# Side-chain replacements in a minibinder against a Butyrivibrio amidase

The starting design was a helical minibinder of 75 residues, modelled against a nicotinamidase-related amidase from Butyrivibrio (possibly a single domain of the protein).

Target: MKILLVIDVQEKYLNYYDADLLPRINAKIAAANSTGTHVFYIRNIGIHGDDGSYALAKDLLIVSDYIYEKKFPSAFTNDSFVKELKIQNVTELEIIGVDGNSCIKKTCLDAANAGYKVTLNLQCTATRNEKIFEKTLNELRNAGVIITV

Starting binder: MEKFGISKEDLEKEIEKLYEIEEKFEDEFEERGLDDELYDAYLALLNNKDPKEVYKAVKKVVDKAEEIEKEEKKQ

Computed backbone of the complex, before any changes:
């Protein structure tokens, strides 16, 4: 089964990225939902845990209750998330969100390493540091991650 | 330099301190590949690798993070 995985689209992070990112992410979520693709959400809560400032973006389209937290860059550090992927027999992930050089990169690499078919959707991905993003994409390609535009 | 033991708990605490430093110097970490080294150390800890090998990985990151802090001593 294939899922859409939405990484760290949180109110406190939106100001780092172009205003049209969230509309593109919402359109992708709506499309996935209309075809019965399950949508999973990850939010970063920081090393010290959730202090209330880590809410998902106010205008983010929420179509499921598959919402998981992480303290570290990769979503695969949350055991409940990994267990749910196995329960649902997930074999393919399409990944969107932020930041392309950090949480996106680490999650994509861990997913590929765990044997998932991984697609990174660049239209719904953003990074604060474009200087190093081509290197990041090369690392992802070398790991077998499929990059779509 | 903070001393840390070889226990999993001590190593985890040191990694958490390194992530706090990364938050302040995110670009410097990324440009040097230090974020990758830090995450690799954390994965080694989670996968119950030999504590001495994890300690070596953590120590390497500590040394580099201290260099970044000294270079950026004001902001």

Three binder helices met the target. From helix 1, E16 leaned on the target's I47, Y19 lay against I47, F72 and P73, and E20 hydrogen-bonded to H48. From helix 2, E26 and E31 formed salt bridges with the target's R128 and K131. From helix 3, D35 paired with the target's K106, and D36 with K105 and K106. Binder Y39 nestled among the target's P73, S74, T77, K106 and D110, hydrogen-bonding to S74 and D110, while binder Y42 rested on F72.

All structures and binding outcomes here were computed, and none was measured. Each mutant was built on the current lead, initially the starting design, and compared with it.

## E26S/Y42N/L43M

The binder bearing E26S/Y42N/L43M was predicted to stick far worse than the current lead. It could not be placed reliably on the target, so its new contacts were unknown. Serine in helix 2 gave up the charge that paired with the target's R128, and asparagine in helix 3 removed the ring covering F72. Either could have hurt, while binder L43 had only grazed the target's D110.

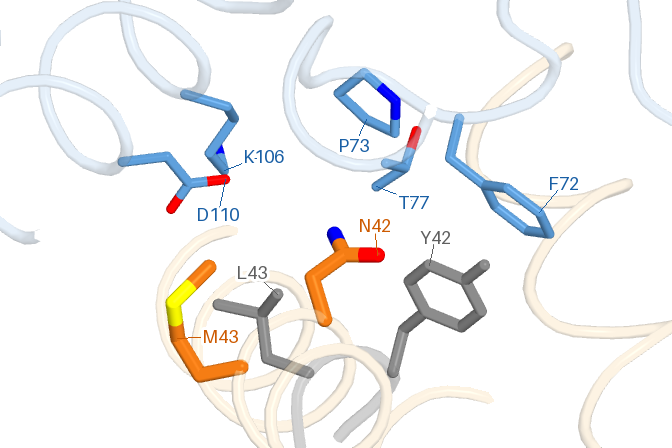
Y42N and L43M overlaid on the lead's pose near the target's F72, T77 and D110, with old side chains gray, new ones orange and target residues blue. In every panel, a dashed line is a polar contact in that particular model; a bond that most other predictions lack is treated as absent in the text.

## D36W/L43N

With D36W/L43N, both in helix 3, modelled binding was greatly diminished, and no dependable pose emerged. Tryptophan put a bulky neutral ring where a small acid had bridged the target's K105 and K106. That was a plausible cause, although asparagine also favors helices less than leucine does.

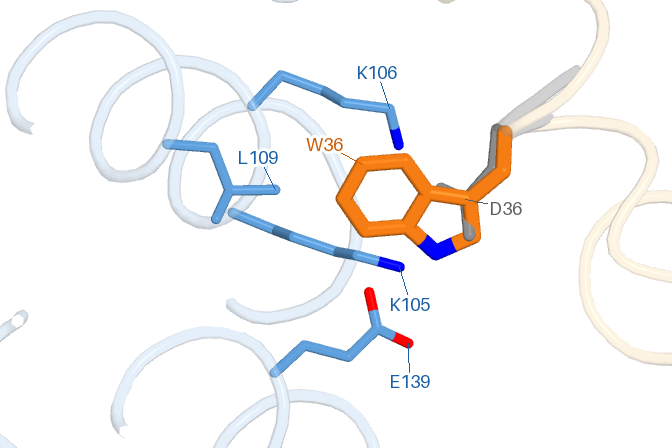
D36W overlaid on the lead's pose beside the target's K105, K106 and E139.

## E30I/V61I

E30I/V61I made predicted binding weaker, and the pose became uncertain. Binder E30, in helix 2, had brushed the target's N101, S102, N129 and I132, whereas V61, in helix 4, had no lasting contact. A branched isoleucine may have fitted poorly against that mostly polar patch.

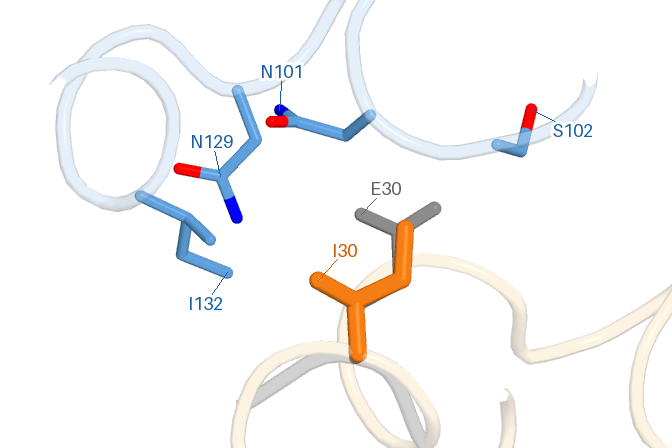
E30I with the target's N101, S102, N129 and I132.

## D27E

D27E was expected to weaken the complex severely. In helix 2, D27 had only skimmed the target's N129, yet the mutant had no trustworthy placement. Since the charge was preserved, side-chain length seemed to matter, though so faint a contact did not explain so large a loss.

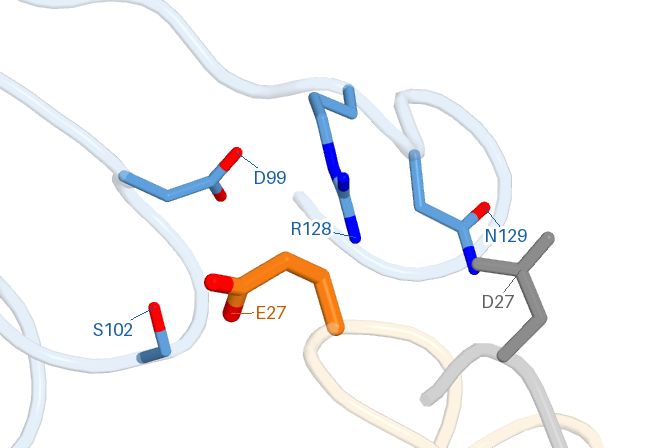
D27E overlaid on the lead's pose near the target's D99, R128 and N129.

## E30D/E31R

The E30D/E31R mutant was forecast to show much weaker binding than the current lead, and its position on the target was unresolved. In helix 2, arginine replaced the acid paired with the target's K131, presumably turning attraction into repulsion. The shorter acid at binder position 30 may also have contributed.

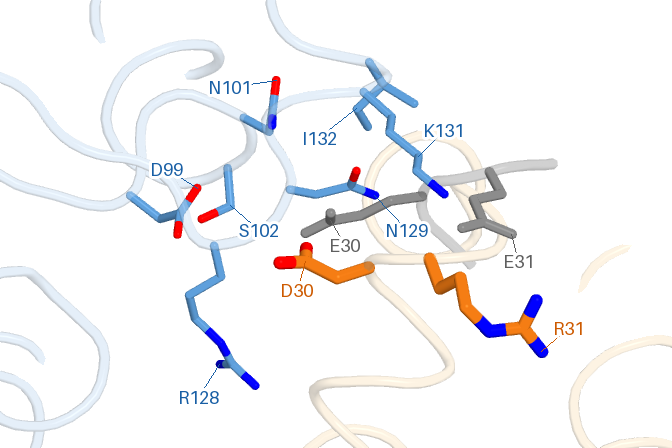
E30D/E31R near the target's N101, N129, K131 and I132.

## Y42W

Against the current lead, Y42W likely lost on binding by a wide margin. The helix 3 tyrosine had rested on the target's F72, and with tryptophan there was no convincing pose. This lone replacement suggested that aromatic character was not enough: the larger ring may not have fitted, or the hydroxyl may have mattered.

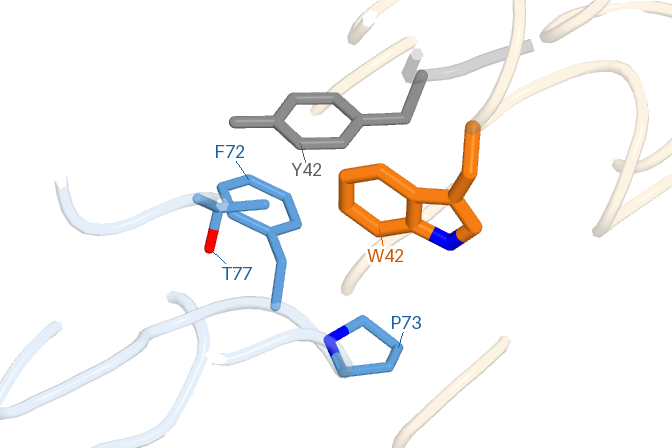
Y42W overlaid on the lead's pose by the target's F72, P73 and T77.

## E16L

The binder bearing E16L was predicted to stick about as well as the current lead. Leucine in helix 1 kept the contact with the target's I47 and also reached F72. A nonpolar side chain suited those neighbors, but the extra contact brought no clear gain, and E16L was not kept.

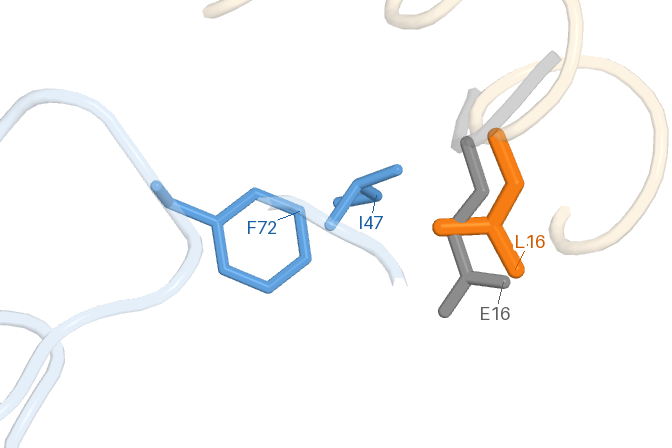
E16L beside the target's I47 and F72.

## E30A

Computed binding was diminished by E30A, and the docking became unreliable. Alanine favors helices, so a destabilized helix 2 was an unlikely cause. More plausibly, the glutamate's light touch on the target's N101, S102, N129 and I132 had some value that a methyl group could not supply.

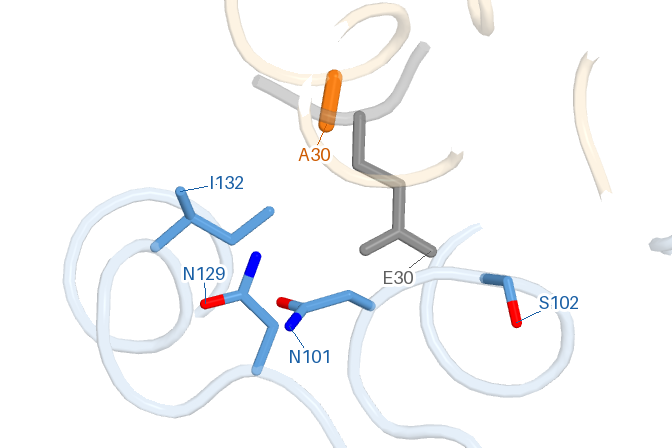
E30A facing the target's N101, S102, N129 and I132.

## E16D/Y19I/Y42R

E16D/Y19I/Y42R made predicted binding far weaker and left no credible pose. It removed the tyrosines of helices 1 and 3 that flanked the target's F72, and shortened the side chain resting on I47. Stripping this nonpolar patch of its cover probably hurt, but no single replacement could be blamed.

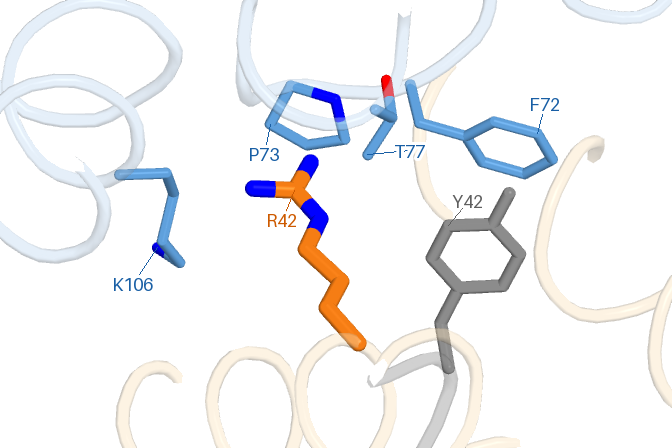
Y42R overlaid on the lead's pose near the target's F72, P73 and T77.

## E30R/D36E

E30R/D36E was expected to weaken the complex greatly, and the binder's placement was in doubt. Arginine brought positive charge to helix 2, facing a target surface already rich in basic residues. Glutamate in helix 3 kept its charge but may have overshot the geometry needed to bridge the target's K105 and K106.

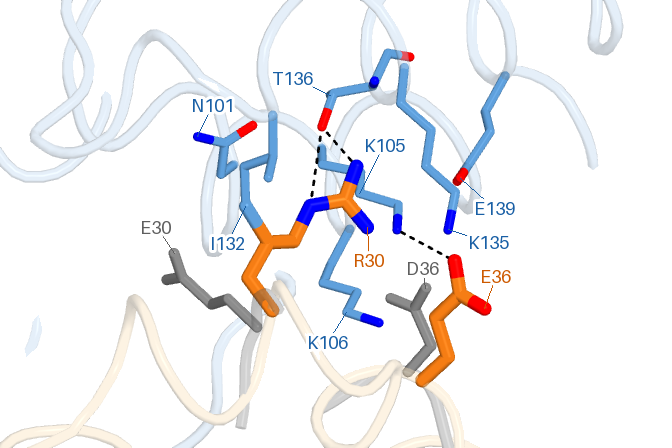
E30R/D36E among the target's N101, K105, K106, I132 and E139.

## Y19S/D35L/Y39H

The Y19S/D35L/Y39H mutant was forecast to bind much more weakly than the current lead. No firm pose was found. Serine removed the helix 1 ring lying on the target's I47, F72 and P73, and leucine abolished the helix 3 salt bridge to K106. Histidine was probably too short to reproduce binder Y39's hydrogen bonds to the target's S74 and D110.

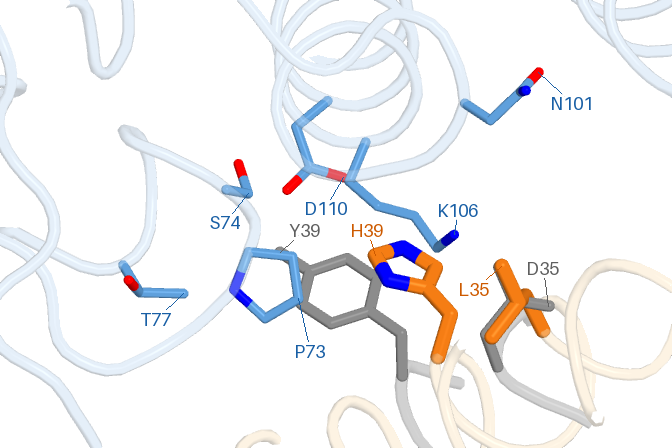
Y39H and D35L overlaid on the lead's pose near the target's S74, K106 and D110.

## E26K/E30V/E72M

Against the current lead, E26K/E30V/E72M likely lost heavily on binding, with no well-defined pose. In helix 2, lysine reversed the charge facing the target's R128, and valine put a short, branched side chain near N101 and N129. Binder E72, in helix 4, had made no persistent contact. Their separate effects could not be untangled.

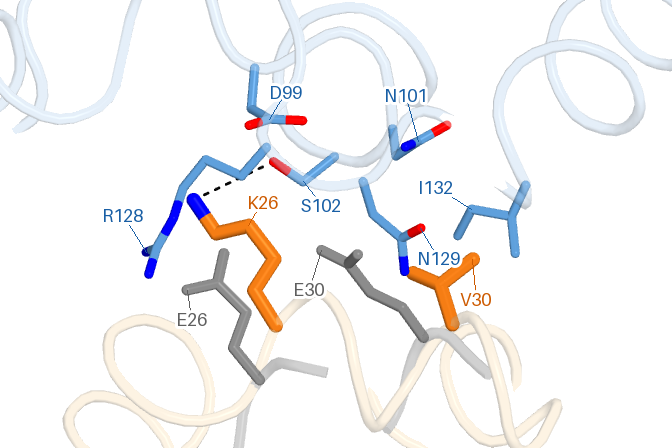
E30V and E26K near the target's N101, R128, N129 and I132.

## L46M

The binder bearing L46M was predicted to stick better than the current lead, and it took over that role. Neither leucine nor methionine at this helix 3 position held a steady contact with the target, so the contacts did not explain the gain.

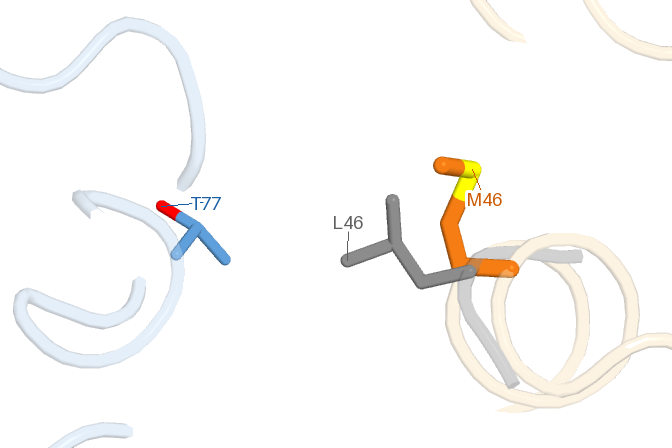
L46M with the target's T77.

## D27Q

Modelled binding was sharply diminished by D27Q, and the pose could not be pinned down. In the new lead, D27 of helix 2 lightly touched the target's R128 and N129. Glutamine is neutral, but like the glutamate tried earlier it is longer than aspartate, which again pointed to a need for a short side chain.

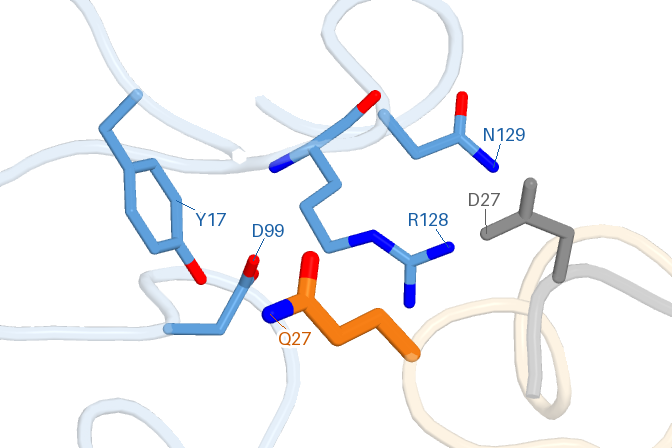
D27Q overlaid on the lead's pose near the target's D99, R128 and N129.

## E30M/E67K

E30M/E67K made predicted binding stronger and became the current lead, with L46M retained. In the previous lead, E30 of helix 2 had rested on the target's I132, close to the like-charged D99. Methionine instead lay along D99, N101 and N129, and binder E23 gained a hydrogen bond to the backbone of the target's I47.

Losing the charge could not be the whole explanation, since alanine had lost it too. A long, flexible, neutral chain may have filled the space better. Position 67, in helix 4, made no regular contact before or after, but its contribution was not isolated.

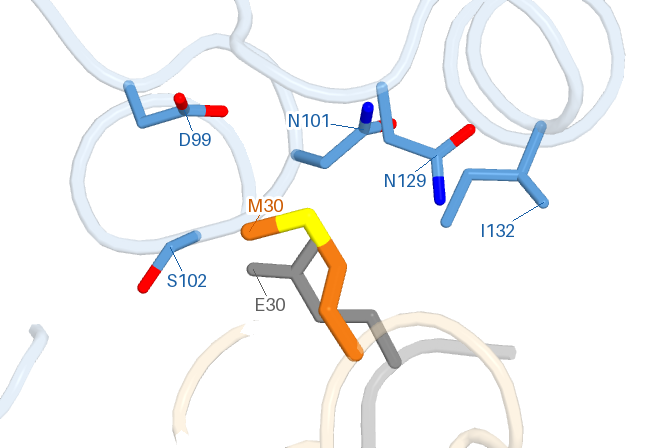
E30M against the target's D99, N101 and N129.

## E16D/Y19M/D27F

E16D/Y19M/D27F was expected to weaken the complex drastically, and it yielded no reliable pose. By now binder D27, in helix 2, formed a salt bridge with the target's R128, which phenylalanine could not maintain. Helix 1 also lost its ring against the target's I47, F72 and P73, along with some reach at position 16.

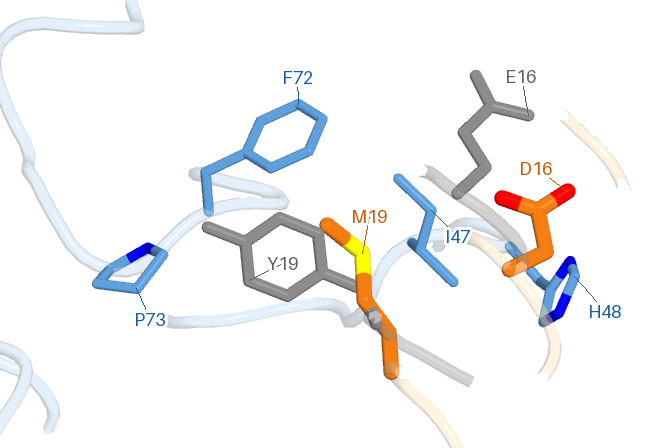
Y19M and E16D by the target's I47, H48, F72 and P73.

## E22W/E26R/L43K

The E22W/E26R/L43K mutant was forecast to show stronger binding than the current lead, and all three replacements were carried forward. In helix 1, E22 had made no stable contact, whereas tryptophan settled against the target's C103. In helix 2, R26 gave up the salt bridge to the target's R128, now a like-charged neighbor, but lay on Y13 and hydrogen-bonded to it. In helix 3, K43 just skimmed the target's D110, as leucine had.

Binder E23 also exchanged its bond to the target's I47 for a salt bridge with K12 and a hydrogen bond and close contact with Y13. The new contacts apparently outweighed the losses, though no replacement could claim sole credit. An acid at position 26 was evidently dispensable in this setting.

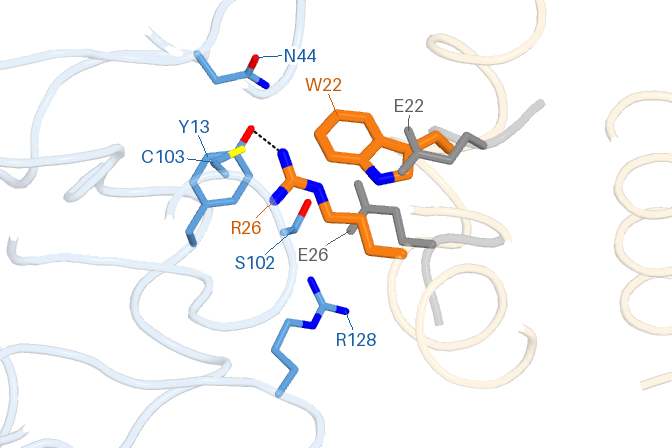
E26R and E22W with the target's Y13, C103 and R128.

## E23D/M30I/V54I

Against the current lead, E23D/M30I/V54I likely lost badly on binding. Aspartate at position 23 no longer held the target's K12 or Y13, presumably for lack of reach. In helix 2, isoleucine touched the target's N101 and I132, where methionine had lain along D99, R128 and N129. Binder W22 also lost the target's C103, while position 54, in helix 4, stayed without a steady contact.

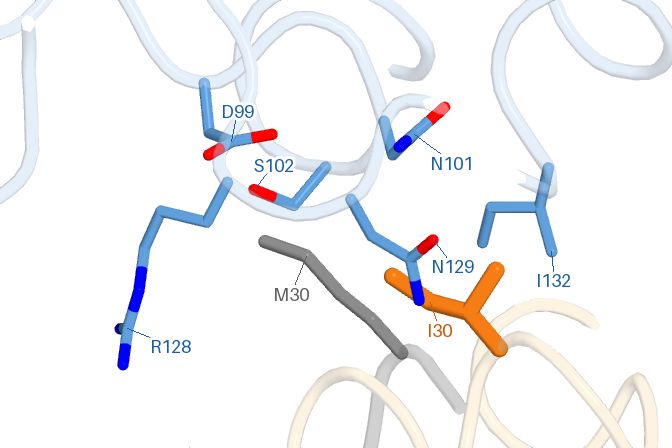
M30I among the target's D99, N101, R128, N129 and I132.

## The best design and what the predictions favor

The best design carried E22W/E26R/E30M/L43K/L46M/E67K. It had a confidently modelled interface and was predicted to bind far better than the start.

Final binder: MEKFGISKEDLEKEIEKLYEIWEKFRDEFMERGLDDELYDAYKALMNNKDPKEVYKAVKKVVDKAEKIEKEEKKQ

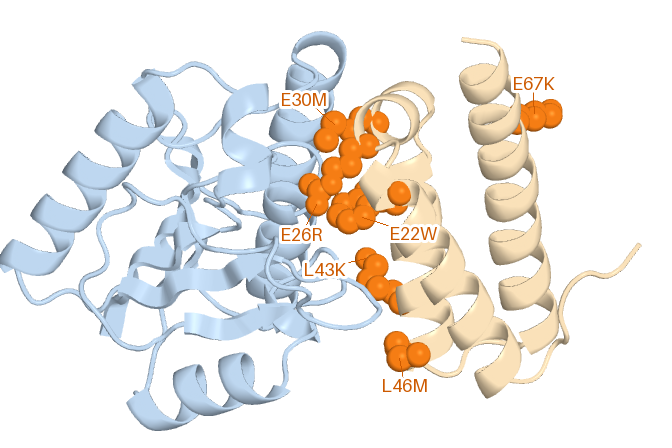
The whole final complex, with the target pale blue, the binder pale orange and the side chains that differ from the start as orange spheres.

The predictions favored tyrosines at binder positions 19, 39 and 42, covering the target surface around I47, F72, P73 and T77, with Y39 hydrogen-bonding to D110. They also favored well-placed acids: D27 for the target's R128, D35 and D36 for K106 and K105, and the longer E23 for K12 and Y13. Binder E20 and E31 supplied hydrogen bonds to the target's H48 and N129. Among these positions, only 27 and 42 were tested alone.

Further predicted gains came with M46, with a flexible M30 along the target's D99 and N129 (alongside K67), and with W22 and R26 reaching the target's C103 and Y13 (alongside K43). Position 16 accepted either glutamate or leucine.

The predictions argued against replacing the interface tyrosines, even with tryptophan at 42, and against small or β-branched residues at 30. They also disfavored altering the length of the key acids, since even the conservative D27E was modelled to be very costly.